Sequence changes in a minibinder against a bacterial DUF4325 domain-containing protein

Target, the DUF4325 domain-containing protein: MKFHVTIDVAADTGTRMDAEAGGPGPFIGHIVQRFRPAAFYVALDRRTMFLVIDFQGENEMGEFMAYISSRFDTYPVMTAVSDGAGFAAIAAHIRATVPGAP

Starting binder: SEEEKKERMLAFVLAMNALQELKKRGKISDASFKKFRKYLLEAFLNGASAAFFTRLIRYFRRILRRRQ

The two are predicted to dock like this:
Amino acid sequence: MKFHVTIDVAADTGTRMDAEAGGPGPFIGHIVQRFRPAAFYVALDRRTMFLVIDFQGENEMGEFMAYISSRFDTYPVMTAVSDGAGFAAIAAHIRATVPGAP
Amino acid sequence: SEEEKKERMLAFVLAMNALQELKKRGKISDASFKKFRKYLLEAFLNGASAAFFTRLIRYFRRILRRRQ
């Protein structure tokens, strides 16, 4: 299941990361290697990252959430996404999961 | 099953999004938001069901509907 992910990094945390050996490079490398995002953008005018991650299961999502929480003391904002071709199947799944009946 | 895992993941994310909307609209304090955020994440990591998160979504959305 694919999620669009936004991570806002506090200014003091980002400044500490910039001062580390290799700056943000080791962090970016770990995310790319471990989570293999389909898209990964870093904002040029603020400390925000935008990713698309296809989590293969609950363990991978949990690992990602724990990693981001420990690294930045923040919680990613996530939204389930699809391309247009898969939308009908995902819309049916969302309807089954969203509360509407007891 | 794979469908159950997908349902659990989606329900968790929807519950977190509803919680974030409560904070955004000023329906809960920052302290309450942080407590609920930690509670939801711990519940997910400890295997809480899609039904558990679905009940929380319903609860959060009732609060969102209240006029201040």

All structures and outcomes described here were computed, and no affinity was measured.

1. K6R left predicted affinity about the same, and the starting binder remained the current lead. In the binder's first helix, Arg6 lay against target Met1 as Lys6 had, and binder Met9 gained a contact with target Phe3. Both lysine and arginine have long aliphatic stems that can rest against a methionine.

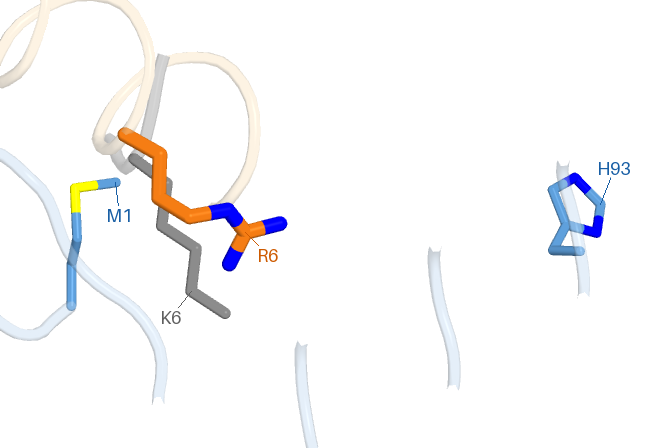
K6R near target Met1 and His93, with the old side chain in gray, the new one in orange and target residues in blue. These views use one predicted model apiece and draw its polar contacts as dashes; only those that persist from model to model count as bonds in the text.

2. With K5S, F12Y and F44L, the binder was predicted to bind more tightly, and this design became the current lead. In the first helix, Ser5 hydrogen-bonded to target Glu58, against which Lys5 had only packed, and Tyr12 extended the old contact with target Met61 to Met65. In the second, Leu44 kept the phenylalanine's contacts with target Glu58 and Met61. Binder Glu7, Leu14 and Leu41 gained contacts with target Thr97, Val98 and Gly62, respectively, while Arg8 stopped packing against Glu58. The hydrogen bond and wider methionine coverage may have helped, but their contributions were not separated.

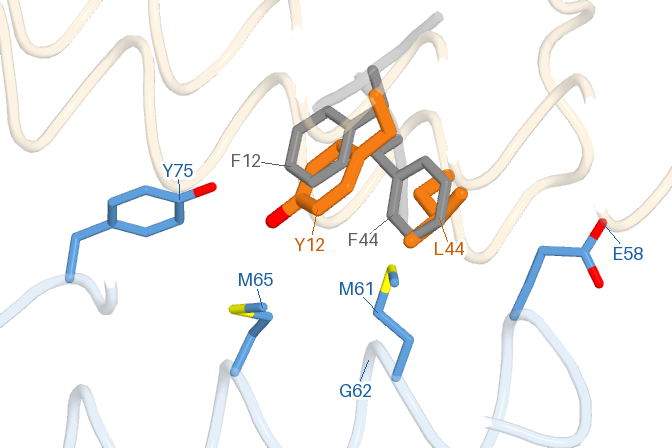
F44L and F12Y with target Glu58, Met61, Gly62, Met65 and Tyr75.

3. E3R made no appreciable difference to predicted binding and was not kept. Near the binder's N-terminus, Glu3 had only grazed target His93, and Arg3 found no lasting partner. Binder Glu7 also lost target Thr97. The position was probably too peripheral for its charge to matter.

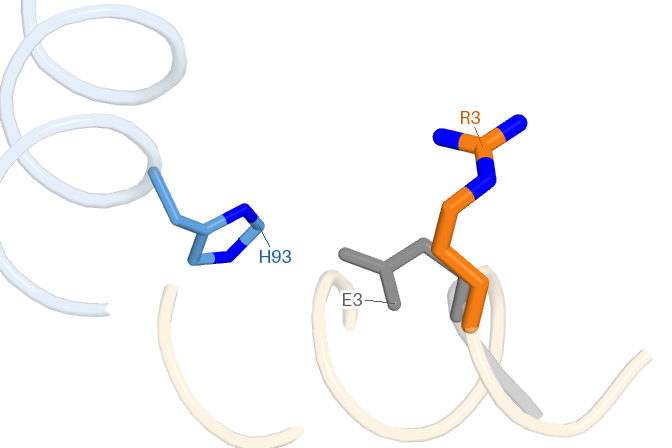
E3R beside target His93.

4. After E7Y, predicted affinity stayed level, and the current lead was retained. Like the glutamate, binder Tyr7 hydrogen-bonded to target His93 and rested against it, although the contact with target Thr97 disappeared. The aromatic ring apparently offered no net advantage.

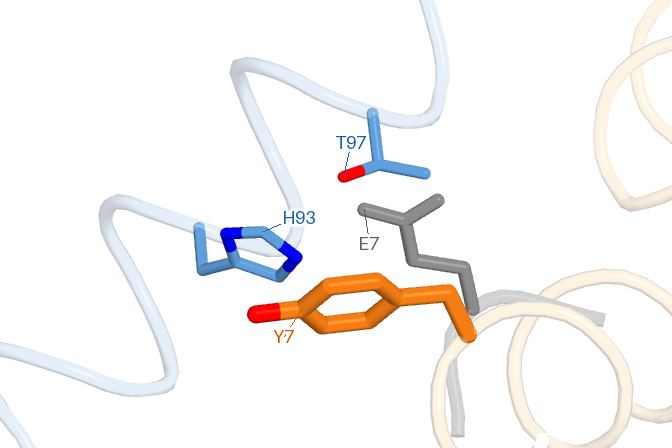
E7Y with target His93 and Thr97.

5. The design carrying R37P, L45P and I57L was about as likely to bind, by the model, and was set aside. In the second helix, Pro37 stayed against target Tyr75 but lacked the arginine's hydrogen bond to Ser69. Pro45 gave up target Gly62 and only skimmed Glu58 and Asn59, while third-helix Leu57 lost a faint contact with target Val98. Binder Arg8 packed against Glu58 again, Phe33 met Tyr75, and Gln20 bonded to the backbone of target Pro76, but Glu7 lost Thr97 and Leu41 lost Gly62. Gains and losses may have canceled.

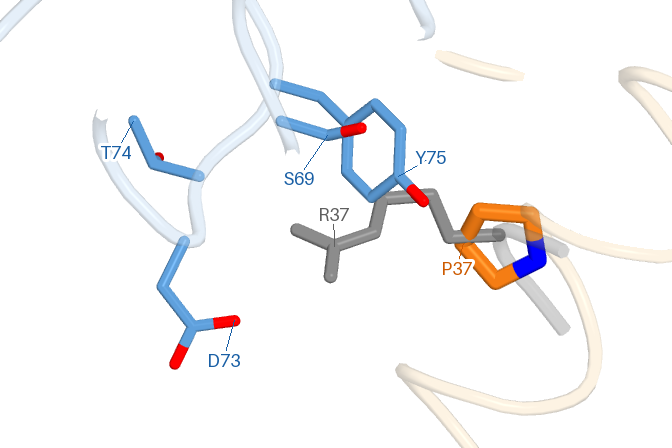
R37P with target Ser69, Asp73, Thr74 and Tyr75.

6. E3P had little effect on predicted affinity and was not adopted. Binder Pro3 made no persistent contact in place of the faint one with target His93. Binder Gln20 gained a hydrogen bond to the target's Pro76 backbone, while Glu7 and Thr54 lost target Thr97 and Pro99. Proline is often tolerated in a helix's first turn, where its missing amide hydrogen costs little.

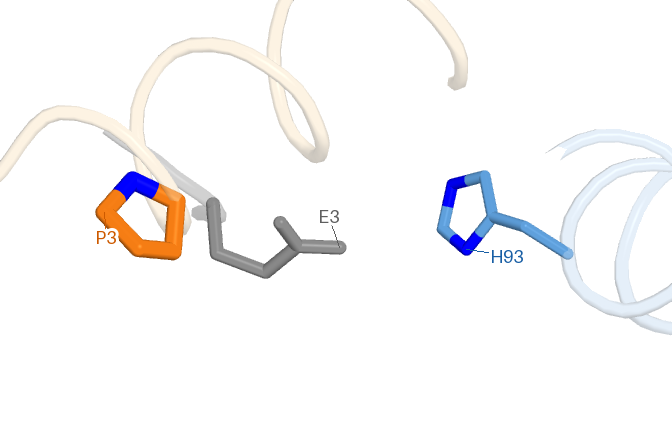
E3P beside target His93.

7. Predicted binding was essentially unchanged by L14I, so the current lead stood. This first-helix side chain moved from target Val98 to Ala101, trading one small hydrophobic partner for another. At target Tyr75, binder Phe33 gained contact as Met16 lost it, which also looked like an even exchange.

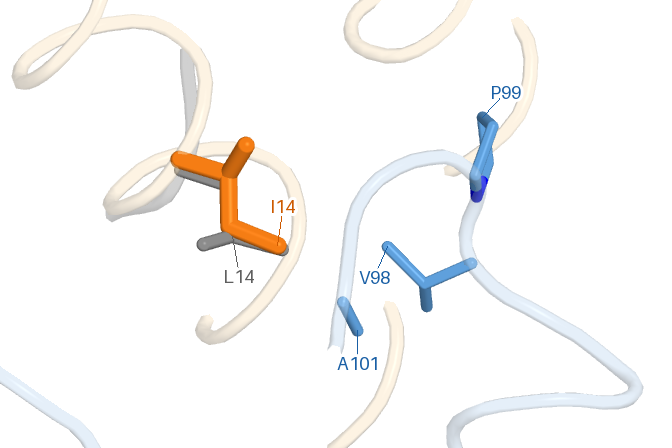
L14I with target Val98, Pro99 and Ala101.

8. E3D, N17P and K34R together made the binder far less likely to bind, by the model, and were discarded. The complex could not be placed reliably, so the new contacts were unknown. Binder Glu3 and Lys34 had only brushed target His93 and Asp73, whereas Asn17 had hydrogen-bonded to the backbone of Met78 in a target strand. Proline cannot make that bond and tends to disrupt the middle of a helix, making N17P the likeliest cause, though it was not tested alone.

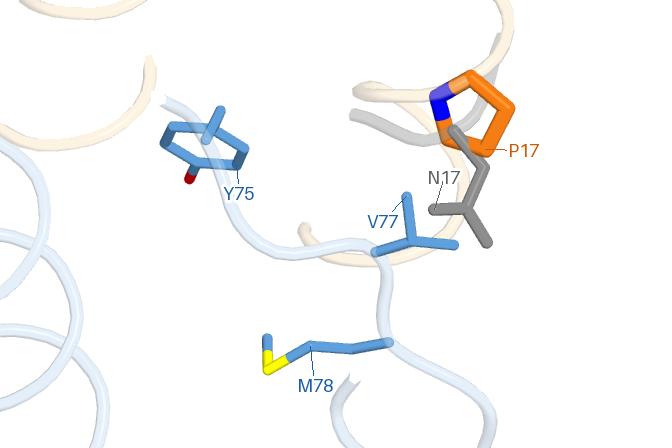
N17P with target Tyr75, Val77 and Met78.

9. With K6L, F33I and L41D, predicted affinity was lower, and the changes were dropped. Binder Leu6 kept target Met1, while Ile33 lost a marginal contact with target Tyr75. In the second helix, Leu41 had covered Gly62, Met65 and Ala66 on a target helix; Asp41 left them and hydrogen-bonded to Tyr75. Binder Leu45 also lost Gly62. Replacing leucine with a charged group at this nonpolar patch plausibly cost more than the bond returned.

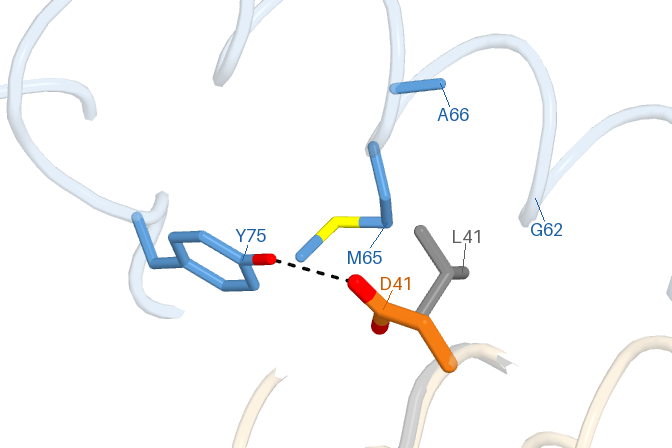
L41D with target Gly62, Met65, Ala66 and Tyr75.

10. R8K was predicted to bind about as tightly as the current lead and did not replace it. Binder Lys8 preserved the salt bridge to target Glu58, suggesting that either positive side chain served. Elsewhere, binder Met9 gained target Phe3 and Leu14 lost target Val98.

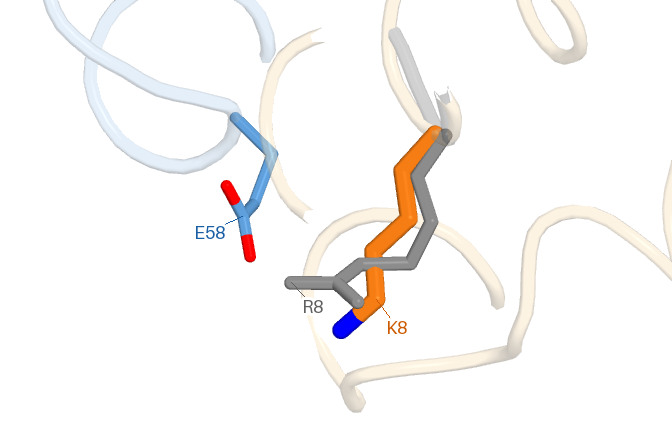
R8K with target Glu58.

11. The design with S5K, K6F and Q20H was predicted to bind more weakly and was not kept. Binder Lys5 lay against target Gly57 and Glu58 without the serine's hydrogen bond. Binder Phe6 touched target Ile90 as well as Met1, His20 stayed against target Tyr75, and Leu45 lost target Gly62. A benefit from Ser5 would fit both this result and design 2, although each involved other changes.

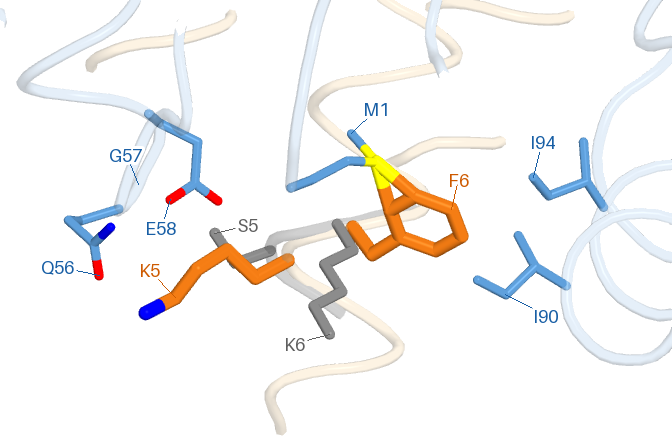
K6F and S5K with target Met1, Gln56, Gly57, Glu58, Ile90 and Ile94.

12. L45Q scarcely altered predicted affinity, and the current lead stayed. Late in the second helix, Leu45 had rested on target Gly62, whereas Gln45 only brushed Gly62 and Asn59. Binder Phe33 gained target Tyr75. Position 45 seemed to lie at the rim, where a polar group could remain solvated.

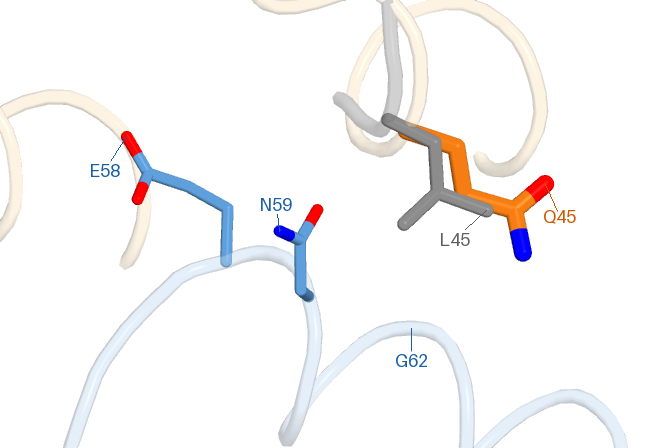
L45Q with target Glu58, Asn59 and Gly62.

13. By the model, E7F left the likelihood of binding much as it was, and it was not carried forward. Binder Phe7, unable to form the glutamate's hydrogen bond, kept only slight contact with target His93 and none with Thr97. Binder Leu10, Leu14 and Thr54 lost target Ile94, Val98 and Pro99. The target's C-terminal segment therefore seemed to contribute little.

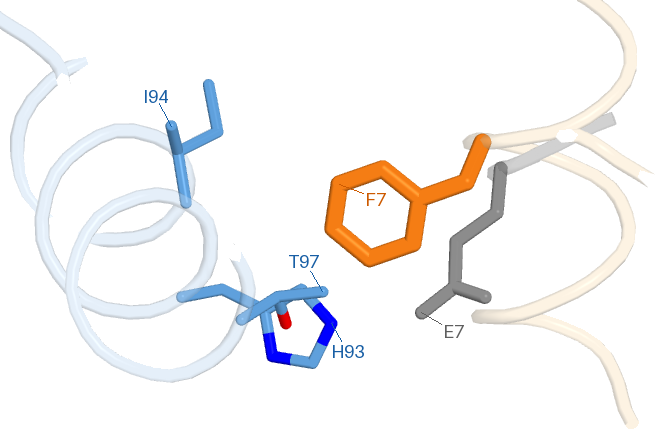
E7F with target His93, Ile94 and Thr97.

14. Predicted affinity was much lower with E3Y, M9N and Y12W, and all were discarded. No dependable binding arrangement emerged. Binder Glu3 had been peripheral, but Met9 had lain across target Gly57, Glu58 and Met61, and Tyr12 had covered Met61 and Met65. A short, polar asparagine may have left this surface unfilled, or the larger tryptophan may have crowded it.

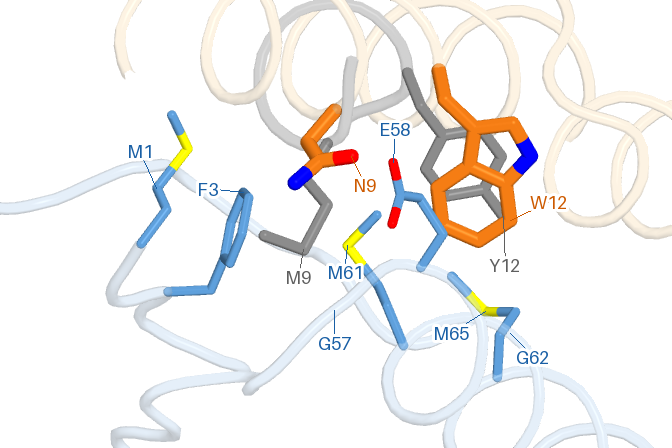
M9N and Y12W with target Met1, Phe3, Gly57, Glu58, Met61, Gly62 and Met65.

15. R37A alone was predicted to make the binder bind much more tightly, and this design became the current lead. In the second helix, Ala37 kept contact with target Tyr75 while giving up the arginine's hydrogen bond to Ser69. Binder Phe33 now met Tyr75, Gln20 bonded to its backbone, and Arg8 packed against target Glu58. Removing a long, flexible side chain may have let the binder settle around the tyrosine. Similar contacts had appeared with Pro37 without a net gain, but proline suits a helix less well than alanine, and that design carried other changes.

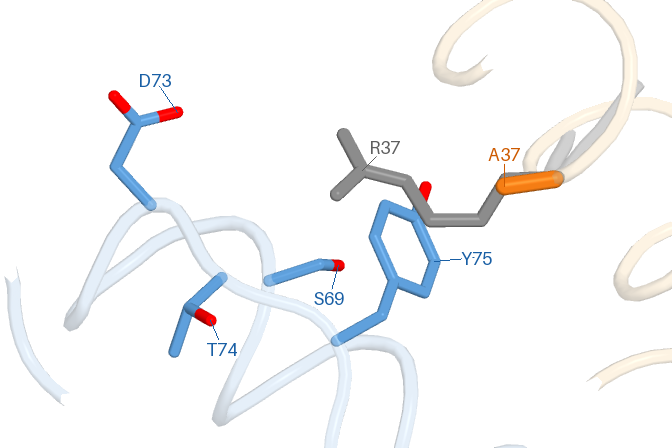
R37A with target Ser69, Asp73, Thr74 and Tyr75.

16. L22A, R25L and K38R produced no clear shift in predicted binding and were not retained. Binder positions 22 and 25, late in the first helix, stayed clear of the target before and after. In the second helix, Arg38 grazed target Tyr75 as Lys38 had, leaving the interface largely untouched.

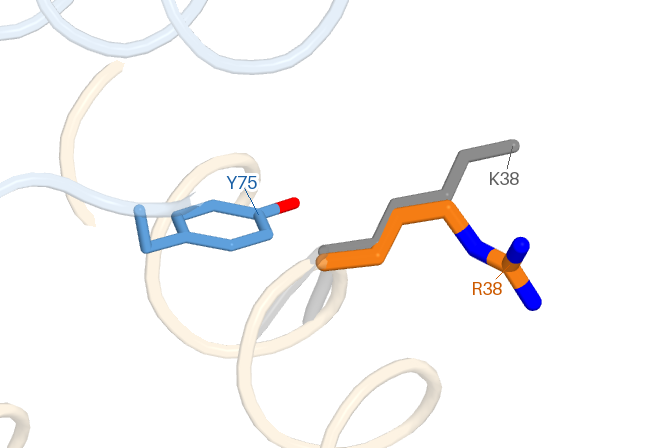
K38R beside target Tyr75.

17. With M9F, L41P and L44R, the binder was far less likely to bind, by the model, and the current lead was kept. The prediction gave no trustworthy complex. Binder Met9 and Leu44 had both contacted target Glu58 and Met61, and Leu41 had covered Gly62, Met65 and Ala66. A rigid ring, a proline within a helix and a charge beside Met61 could each have disturbed this core.

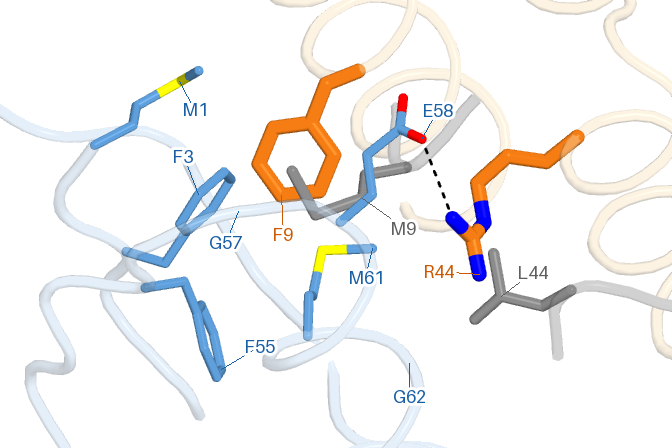
M9F and L44R with target Met1, Phe3, Phe55, Gly57, Glu58, Met61 and Gly62.

18. Q20H, A37G and R61K left predicted affinity comparable to that of the current lead and were not adopted. Binder His20 hydrogen-bonded to the target backbone at Pro76 as well as Tyr75, and touched Tyr75 in addition to Val77. Binder Gly37 only skimmed Tyr75, while Lys38 gained a backbone hydrogen bond to it. Third-helix position 61 remained away from the target. The result was consistent with a small residue sufficing at position 37, although His20 may have offset some loss.

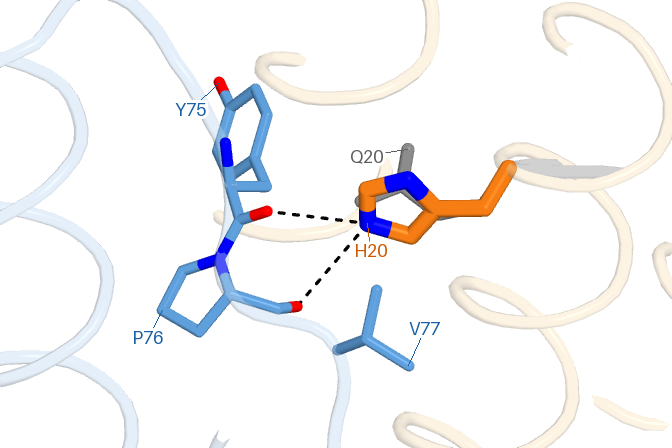
Q20H with target Tyr75, Pro76 and Val77.

The best design overall was design 15, carrying K5S, F12Y, F44L and R37A. Its interface was modelled with confidence, and its predicted affinity was much higher than that of the starting binder.

Final binder: SEEESKERMLAYVLAMNALQELKKRGKISDASFKKFAKYLLEALLNGASAAFFTRLIRYFRRILRRRQ

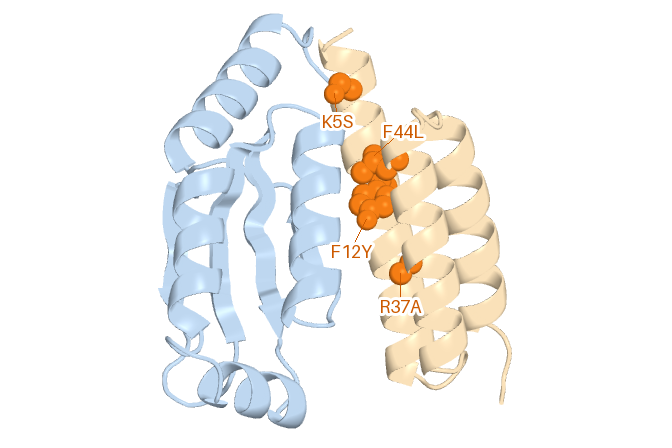
The final complex, with the target in pale blue, the binder in pale orange and side chains that differ from the start as orange spheres.

The predictions favored hydrophobic coverage of the target helix bearing Met61, Gly62, Met65 and Ala66, supplied by binder Met9, Tyr12, Leu41 and Leu44, with Val13 also reaching target Phe3 and Met78. Polar partners bordered this core: binder Ser5 and a positive residue at position 8 for target Glu58, Asn17 for the Met78 backbone, and Lys34 for Asp73. Around target Tyr75, the model favored a small residue at binder position 37, with Met16 and Phe33 against the tyrosine and glutamine or histidine at position 20 bonding to its backbone. Alanine in place of arginine at 37 was the only gain traced to a single change.

Binder positions 3, 7, 14 and 45 tolerated the changes tried, and pursuing the target's C-terminal segment brought no predicted benefit. The predictions argued against proline at binder position 17 or 41, charge at 41 or 44, polar or aromatic replacements for Met9, and tryptophan at 12. Large hydrophobic residues at position 6 also appeared only in designs with lower predicted affinity. Each of these cautions rested on changes made in combination.